Q: Which surface of the target does the binder cover?

A: A patch made mostly of loops, mixing aromatic and positively charged side chains, on the 3-hydroxyacyl-[acyl-carrier-protein] dehydratase FabZ from Planctomycetota. All structures and binding outcomes here are computed predictions, not assay measurements.

Q: The target's sequence is: MKSLTQEQIKEQIPHRDPFLWLDEVVEMNETSIHAKKLITDDLDVFRGHYPNFPILPGVLQCEAAFQAGAVLIAQILETGTGEVPVVTRLNNVQFRKMVRPGDTLDIEVELTEQLSNAFFLKGKVSVSGKVTVRLEFACSAANPSA

The starting 77-residue minibinder is: GEVKIYLVEEDKKDPEIKEKAKKLVEKAKKEAKIDEDEAYVDVVERDGKRYYAIFFDNNQTFLFDENGKLIMSFPFR

Predicted starting complex, target first:
Amino acid sequence: MKSLTQEQIKEQIPHRDPFLWLDEVVEMNETSIHAKKLITDDLDVFRGHYPNFPILPGVLQCEAAFQAGAVLIAQILETGTGEVPVVTRLNNVQFRKMVRPGDTLDIEVELTEQLSNAFFLKGKVSVSGKVTVRLEFACSAANPSA
Amino acid sequence: GEVKIYLVEEDKKDPEIKEKAKKLVEKAKKEAKIDEDEAYVDVVERDGKRYYAIFFDNNQTFLFDENGKLIMSFPFR
Repeated sequence: MKSLTQEQIKEQIPHRDPFLWLDEVVEMNETSIHAKKLITDDLDVFRGHYPNFPILPGVLQCEAAFQAGAVLIAQILETGTGEVPVVTRLNNVQFRKMVRPGDTLDIEVELTEQLSNAFFLKGKVSVSGKVTVRLEFACSAANPSA
Repeated sequence: GEVKIYLVEEDKKDPEIKEKAKKLVEKAKKEAKIDEDEAYVDVVERDGKRYYAIFFDNNQTFLFDENGKLIMSFPFR
């Protein structure tokens, strides 16, 4: 059972502003992670999505889940191998609620299966206890120079 | 068949929201010829106005204002 600050998240994954979609990890174990992200009204995406009706794009909610999954997988990968998780599939995406400025995302991702260097995960994003999106995705551990 | 409509608990308690959500789901199904049996309805409040976001299981999505005017729609896959 452990938590991570955003600085500690940056030690685990390469993502940075303006494309870092996790503020903190509330708790995590070997198979699951719960992270949070505050959706502020000054995000550049809201200028285009949509003018006068700001809604966080569903694909960015999925990206937050991918980044949480990457943090979780980073705990499993051996240091010094150079392997990084790469999303290879996105399945069964189900949107249920719009996300607006001022909402805080609760991002929950569970590792459901590992087969060699392939990882299978399911994700749930919520705002105030109400599901906004559910998804399934797969990652492969890959060495960028191999 | 009858469409099963999912609302959060607070909205289920409001008969105006329930009735409007049902009418707007039926309107979206009829006008866009949607063949889905389930819909999730998210009630959105903005600038003192109420909107209904309807999500079908195939990710077709419709945003209506409280008067039944379609504000936007889009497919998600």

What happens when binder Glu10 is mutated to Ile?

A: Predicted affinity holds about level. Glu10, in the first helix, forms a salt bridge with target Lys130, whereas Ile finds no lasting partner. Binder Val8 gains a contact with target Lys97, which may compensate. The start remains the best design so far.

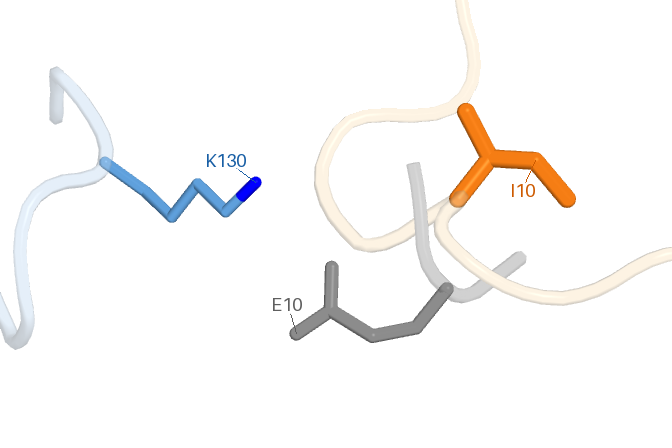
Glu10 to Ile beside target Lys130, with the old side chain gray, the new one orange and the target blue. Throughout, dashed lines are the polar contacts of just the one model drawn; a bond that most other predictions lack is treated as absent in the text.

Q: What about binder Tyr51 to Gln, Asn59 to Phe and Leu63 to Arg together?

A: Predicted affinity falls sharply. Beforehand, Tyr51 rests on target Phe53, Leu63 meets target Phe53 and Met98, and Asn59 hydrogen-bonds to the target backbone at Val93 and Phe95. The variant has no reliable placement, and this trial cannot separate the three effects.

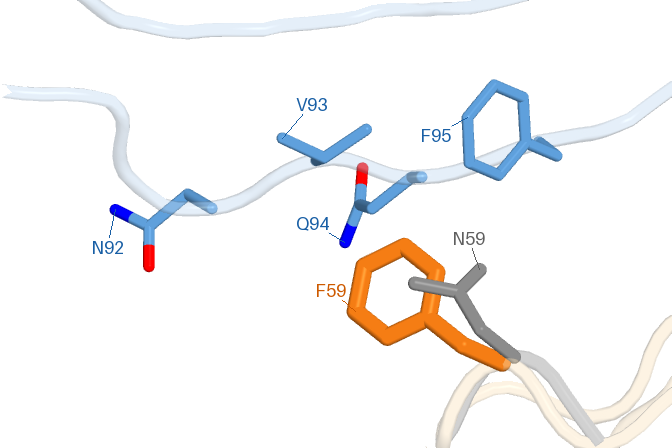
Asn59 to Phe, overlaid on the earlier pose, with target Asn92 through Phe95.

Q: And binder Met72 to Glu, in the fifth strand?

A: There is a large fall in predicted affinity. Met72 lies against target Tyr50 and Phe53, and with Glu the binding mode becomes uncertain. Those rings probably suit a greasy side chain better than a charge that needs water around it.

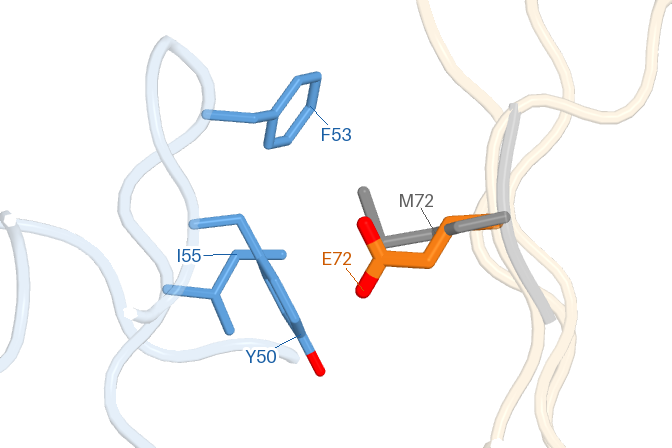
Met72 to Glu, overlaid on the earlier pose, with target Tyr50, Phe53 and Ile55.

Q: How does binder Tyr51 to Arg fare?

A: Predicted affinity falls steeply. This third-strand Tyr meets target Phe53, and no convincing complex emerges with Arg. A flexible, charged chain seems a poor substitute for the ring.

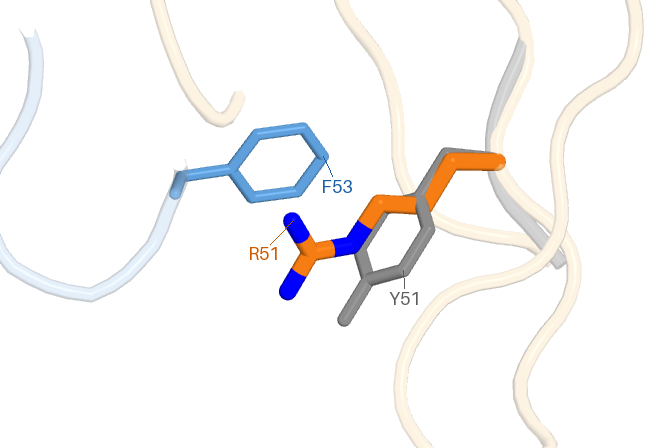
Tyr51 to Arg, overlaid on the earlier pose, with target Phe53.

Q: What does binder Tyr40 to Glu do?

A: It makes predicted affinity fall a long way. Tyr40, in the second strand, lies against target Arg96. Glu might look a natural partner for Arg, yet the variant cannot be placed confidently, suggesting that a broad aromatic face matters more here than opposite charge.

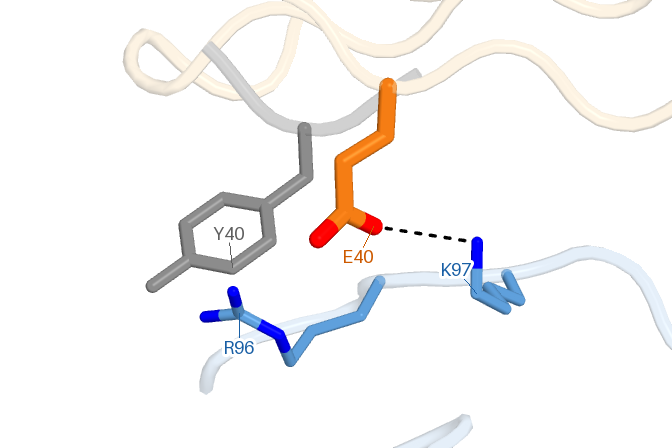
Tyr40 to Glu, with target Arg96 and Lys97.

Q: And binder Glu10 to Arg?

A: Predicted affinity falls heavily, and the pose is unreliable. Ile shows that the salt bridge to target Lys130 is dispensable, so the likelier problem is bringing a positive charge close to that Lys.

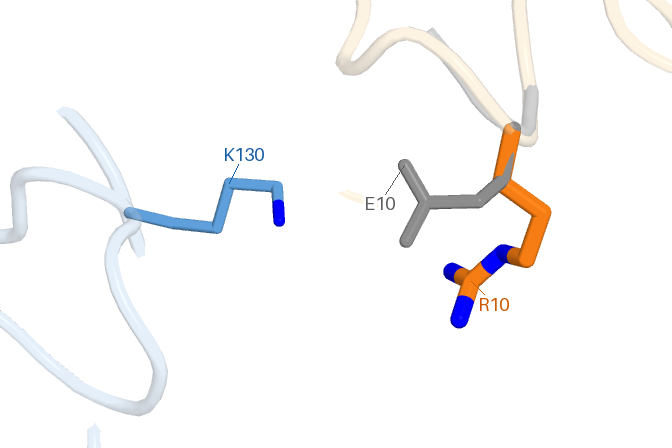
Glu10 to Arg, overlaid on the earlier pose, with target Lys130.

Q: What comes of binder Asn59 to Leu, in the fourth strand?

A: A steep fall in predicted affinity, with no dependable pose. Leu is close to Asn in size but cannot hydrogen-bond to the backbone of target Val93 and Phe95, which plausibly explains the loss.

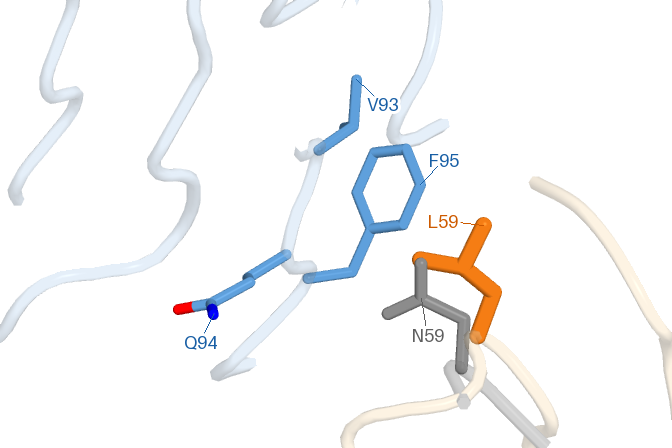
Asn59 to Leu, with target Val93, Gln94 and Phe95.

Q: What about binder Asp57 to Gln, in a loop?

A: Predicted affinity rises, making this the best design so far. Asp forms a salt bridge with target Arg96, while Gln only grazes target Gln94. The contacts do not explain the gain.

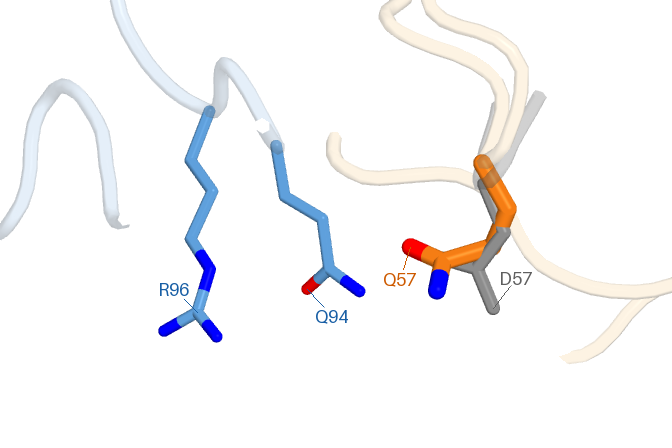
Asp57 to Gln, with target Gln94 and Arg96.

Q: With Gln57 carried forward, how does binder Ala53 to Val do?

A: Predicted affinity falls far below that of the best design so far. This third-strand Ala sits against target Met98, and the Val variant has no trustworthy placement. There may be no room for a branched side chain.

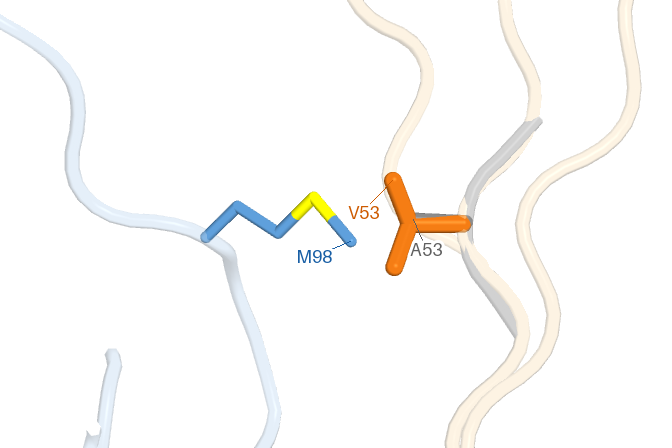
Ala53 to Val, overlaid on the earlier pose, with target Met98.

Q: And binder Asn59 to Gly?

A: Predicted affinity falls sharply. Asn touches target Phe95 besides making its hydrogen bonds to the backbone, while Gly keeps no stable contact. As with Leu, the missing amide is the likely cause.

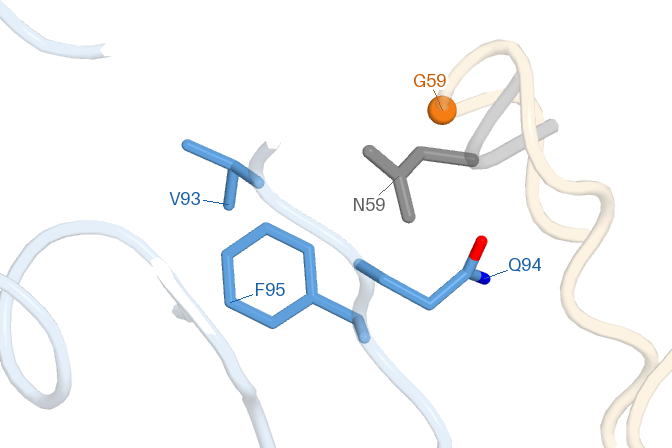
Asn59 to Gly, with target Val93, Gln94 and Phe95.

Q: What if a trial combines binder Asp42 to Phe, Glu45 to Tyr and Arg77 to Thr?

A: The fall in predicted affinity is large. Asp42 forms a salt bridge with target Lys97 and a hydrogen bond to the backbone of target Met98. The backbones of binder Glu45 and Arg77 bond to target Arg100 and Gly58, respectively. The variant's pose is uncertain. Losing Asp42's side-chain bonds could matter, but no mutation is isolated.

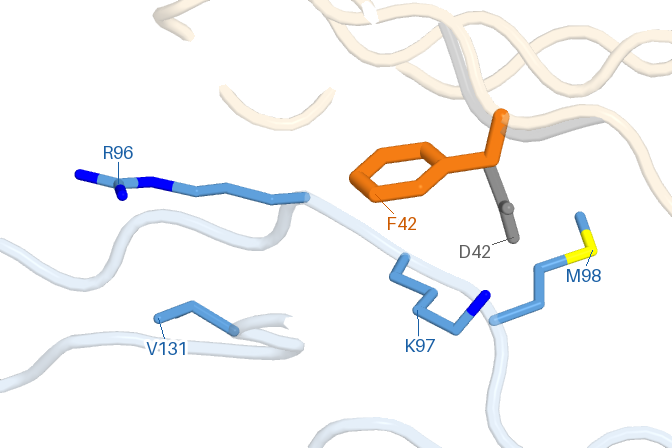
Asp42 to Phe, overlaid on the earlier pose, with target Arg96, Lys97, Met98 and Val131.

Q: How about binder Asn59 to Trp?

A: Predicted affinity falls steeply, leaving no credible pose. Trp presumably cannot reproduce the way Asn's small amide bonds to the backbone of target Val93 and Phe95.

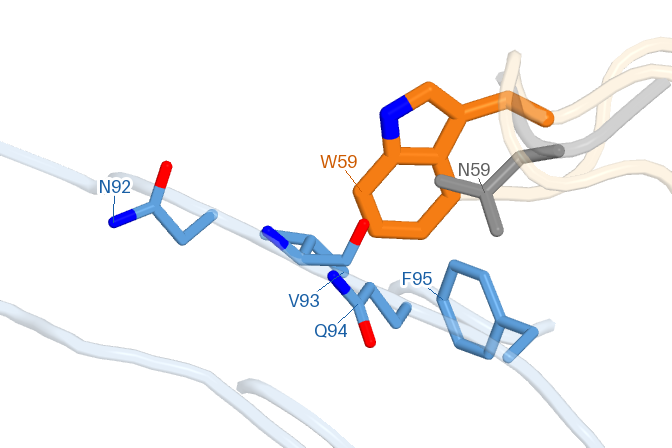
Asn59 to Trp, overlaid on the earlier pose, with target Asn92 through Phe95.

Q: And binder Val44 to Phe, in the second strand?

A: Predicted affinity rises, and Phe44 joins the best design so far. Val reaches only target Arg100 in the preceding design, whereas Phe also meets target Phe53 and Met98, probably filling that hydrophobic patch better. Binder Met72 gains contact with target Ile55, while binder Glu45 loses its backbone bond to target Arg100.

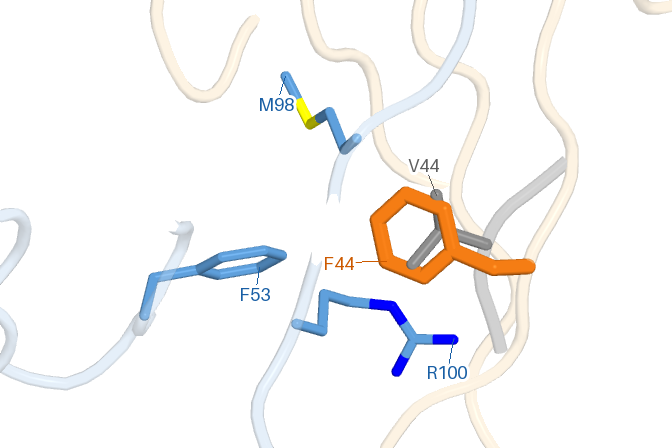
Val44 to Phe, with target Phe53, Met98 and Arg100.

Q: What does binder Tyr40 to Phe do?

A: It leaves predicted affinity essentially unchanged, so Tyr stays. Either ring lies against target Arg96, which suggests that the hydroxyl adds little.

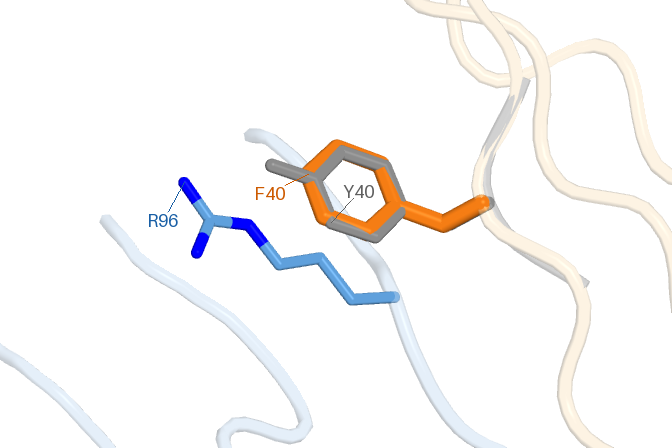
Tyr40 to Phe, with target Arg96.

Q: And Arg77 to Gly, at the binder's C terminus?

A: This brings a rise in predicted affinity and is kept. In the Phe44 design, Arg77 has no persistent contact, and Gly restores the backbone-to-backbone bond with target Gly58, perhaps through its flexibility. Binder Tyr40 and Asn59 also engage target Gln94, and binder Phe76 reaches target Val59, though binder Met72 leaves target Ile55.

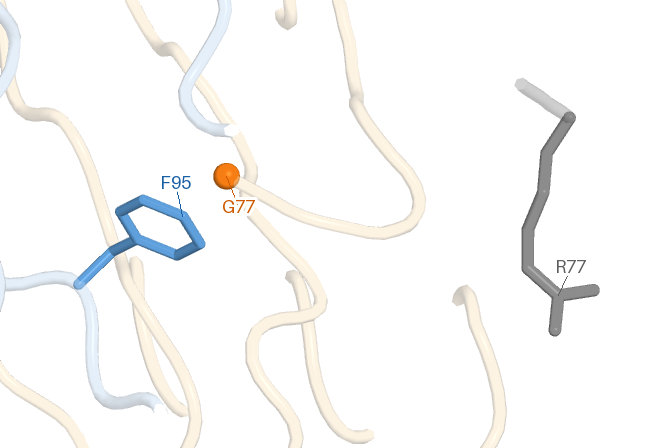
Arg77 to Gly, with the old binder overlaid on the new pose and target Phe95 drawn.

Q: How does binder Gln57 to Pro fare?

A: Predicted affinity falls, so Gln stays. Gln brushes target Gln94, and Pro brushes both that residue and target Val93. However, binder Asn59 and the backbone of binder Phe56 lose their hydrogen bonds to target Gln94, possibly because rigid Pro reshapes the loop.

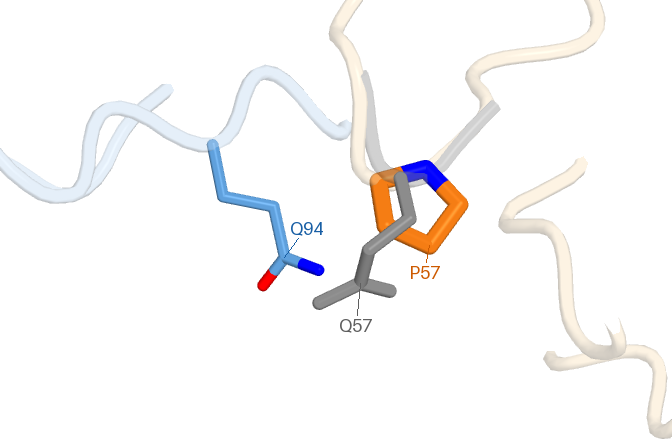
Gln57 to Pro, with target Gln94.

Q: What about binder Val8 to Asp, Tyr40 to Trp and Phe74 to Thr together?

A: Predicted affinity rises, and all three are kept. Like Val, the loop residue Asp8 lies against target Lys130, but it adds salt bridges to that residue and target Lys97. Trp40 retains Tyr's contacts with target Gln94 and Arg96. In the fifth strand, Phe74 meets target His49, Tyr50 and Met98, whereas Thr only skims Tyr50. Binder Met72 also loses target Phe53. The salt bridges may outweigh the lost packing, but no single mutation can take the credit.

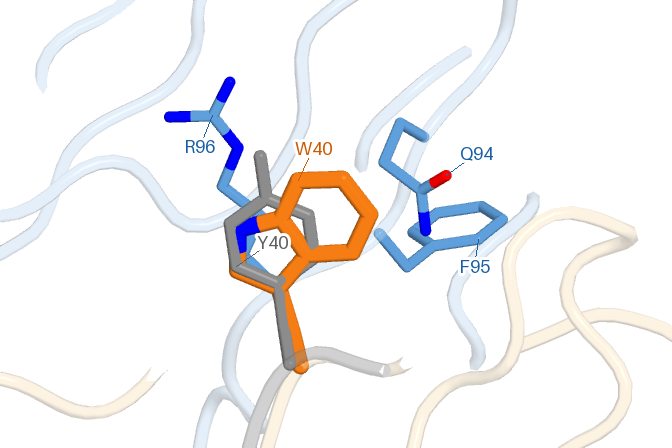
Tyr40 to Trp, with target Gln94, Phe95 and Arg96.

Q: Where does that leave the design?

A: That variant is the best overall, with a confidently modelled interface and predicted affinity far above the start's. It carries Asp8, Trp40, Phe44, Gln57, Thr74 and Gly77, and reads: GEVKIYLDEEDKKDPEIKEKAKKLVEKAKKEAKIDEDEAWVDVFERDGKRYYAIFFQNNQTFLFDENGKLIMSTPFG

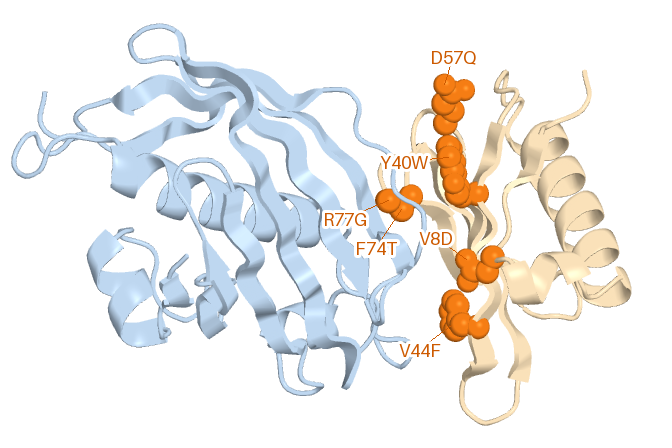
The final complex, with the target pale blue, the binder pale orange and side chains that differ from the start as orange spheres.

Q: So what does this target want from a binder?

A: The predictions favor hydrophobic cover for target Tyr50, Phe53 and Met98, supplied by binder Phe44, Tyr51, Leu63, Met72 and a small Ala53. They favor an aromatic ring at binder position 40 against target Arg96, and Asn at 59 to bond with the target backbone. Binder Asp8 and Asp42 complement the target's lysines, although neither is tested alone. Gln is preferred at binder position 57, and Gly at 77.

On the binder, the predictions argue against Glu at 40 or 72, Arg at 10 or 51, Val at 53, Pro at 57 and every replacement tried for Asn59. A salt bridge alone is a poor guide, since those from binder Glu10 and Asp57 can each go at no predicted cost.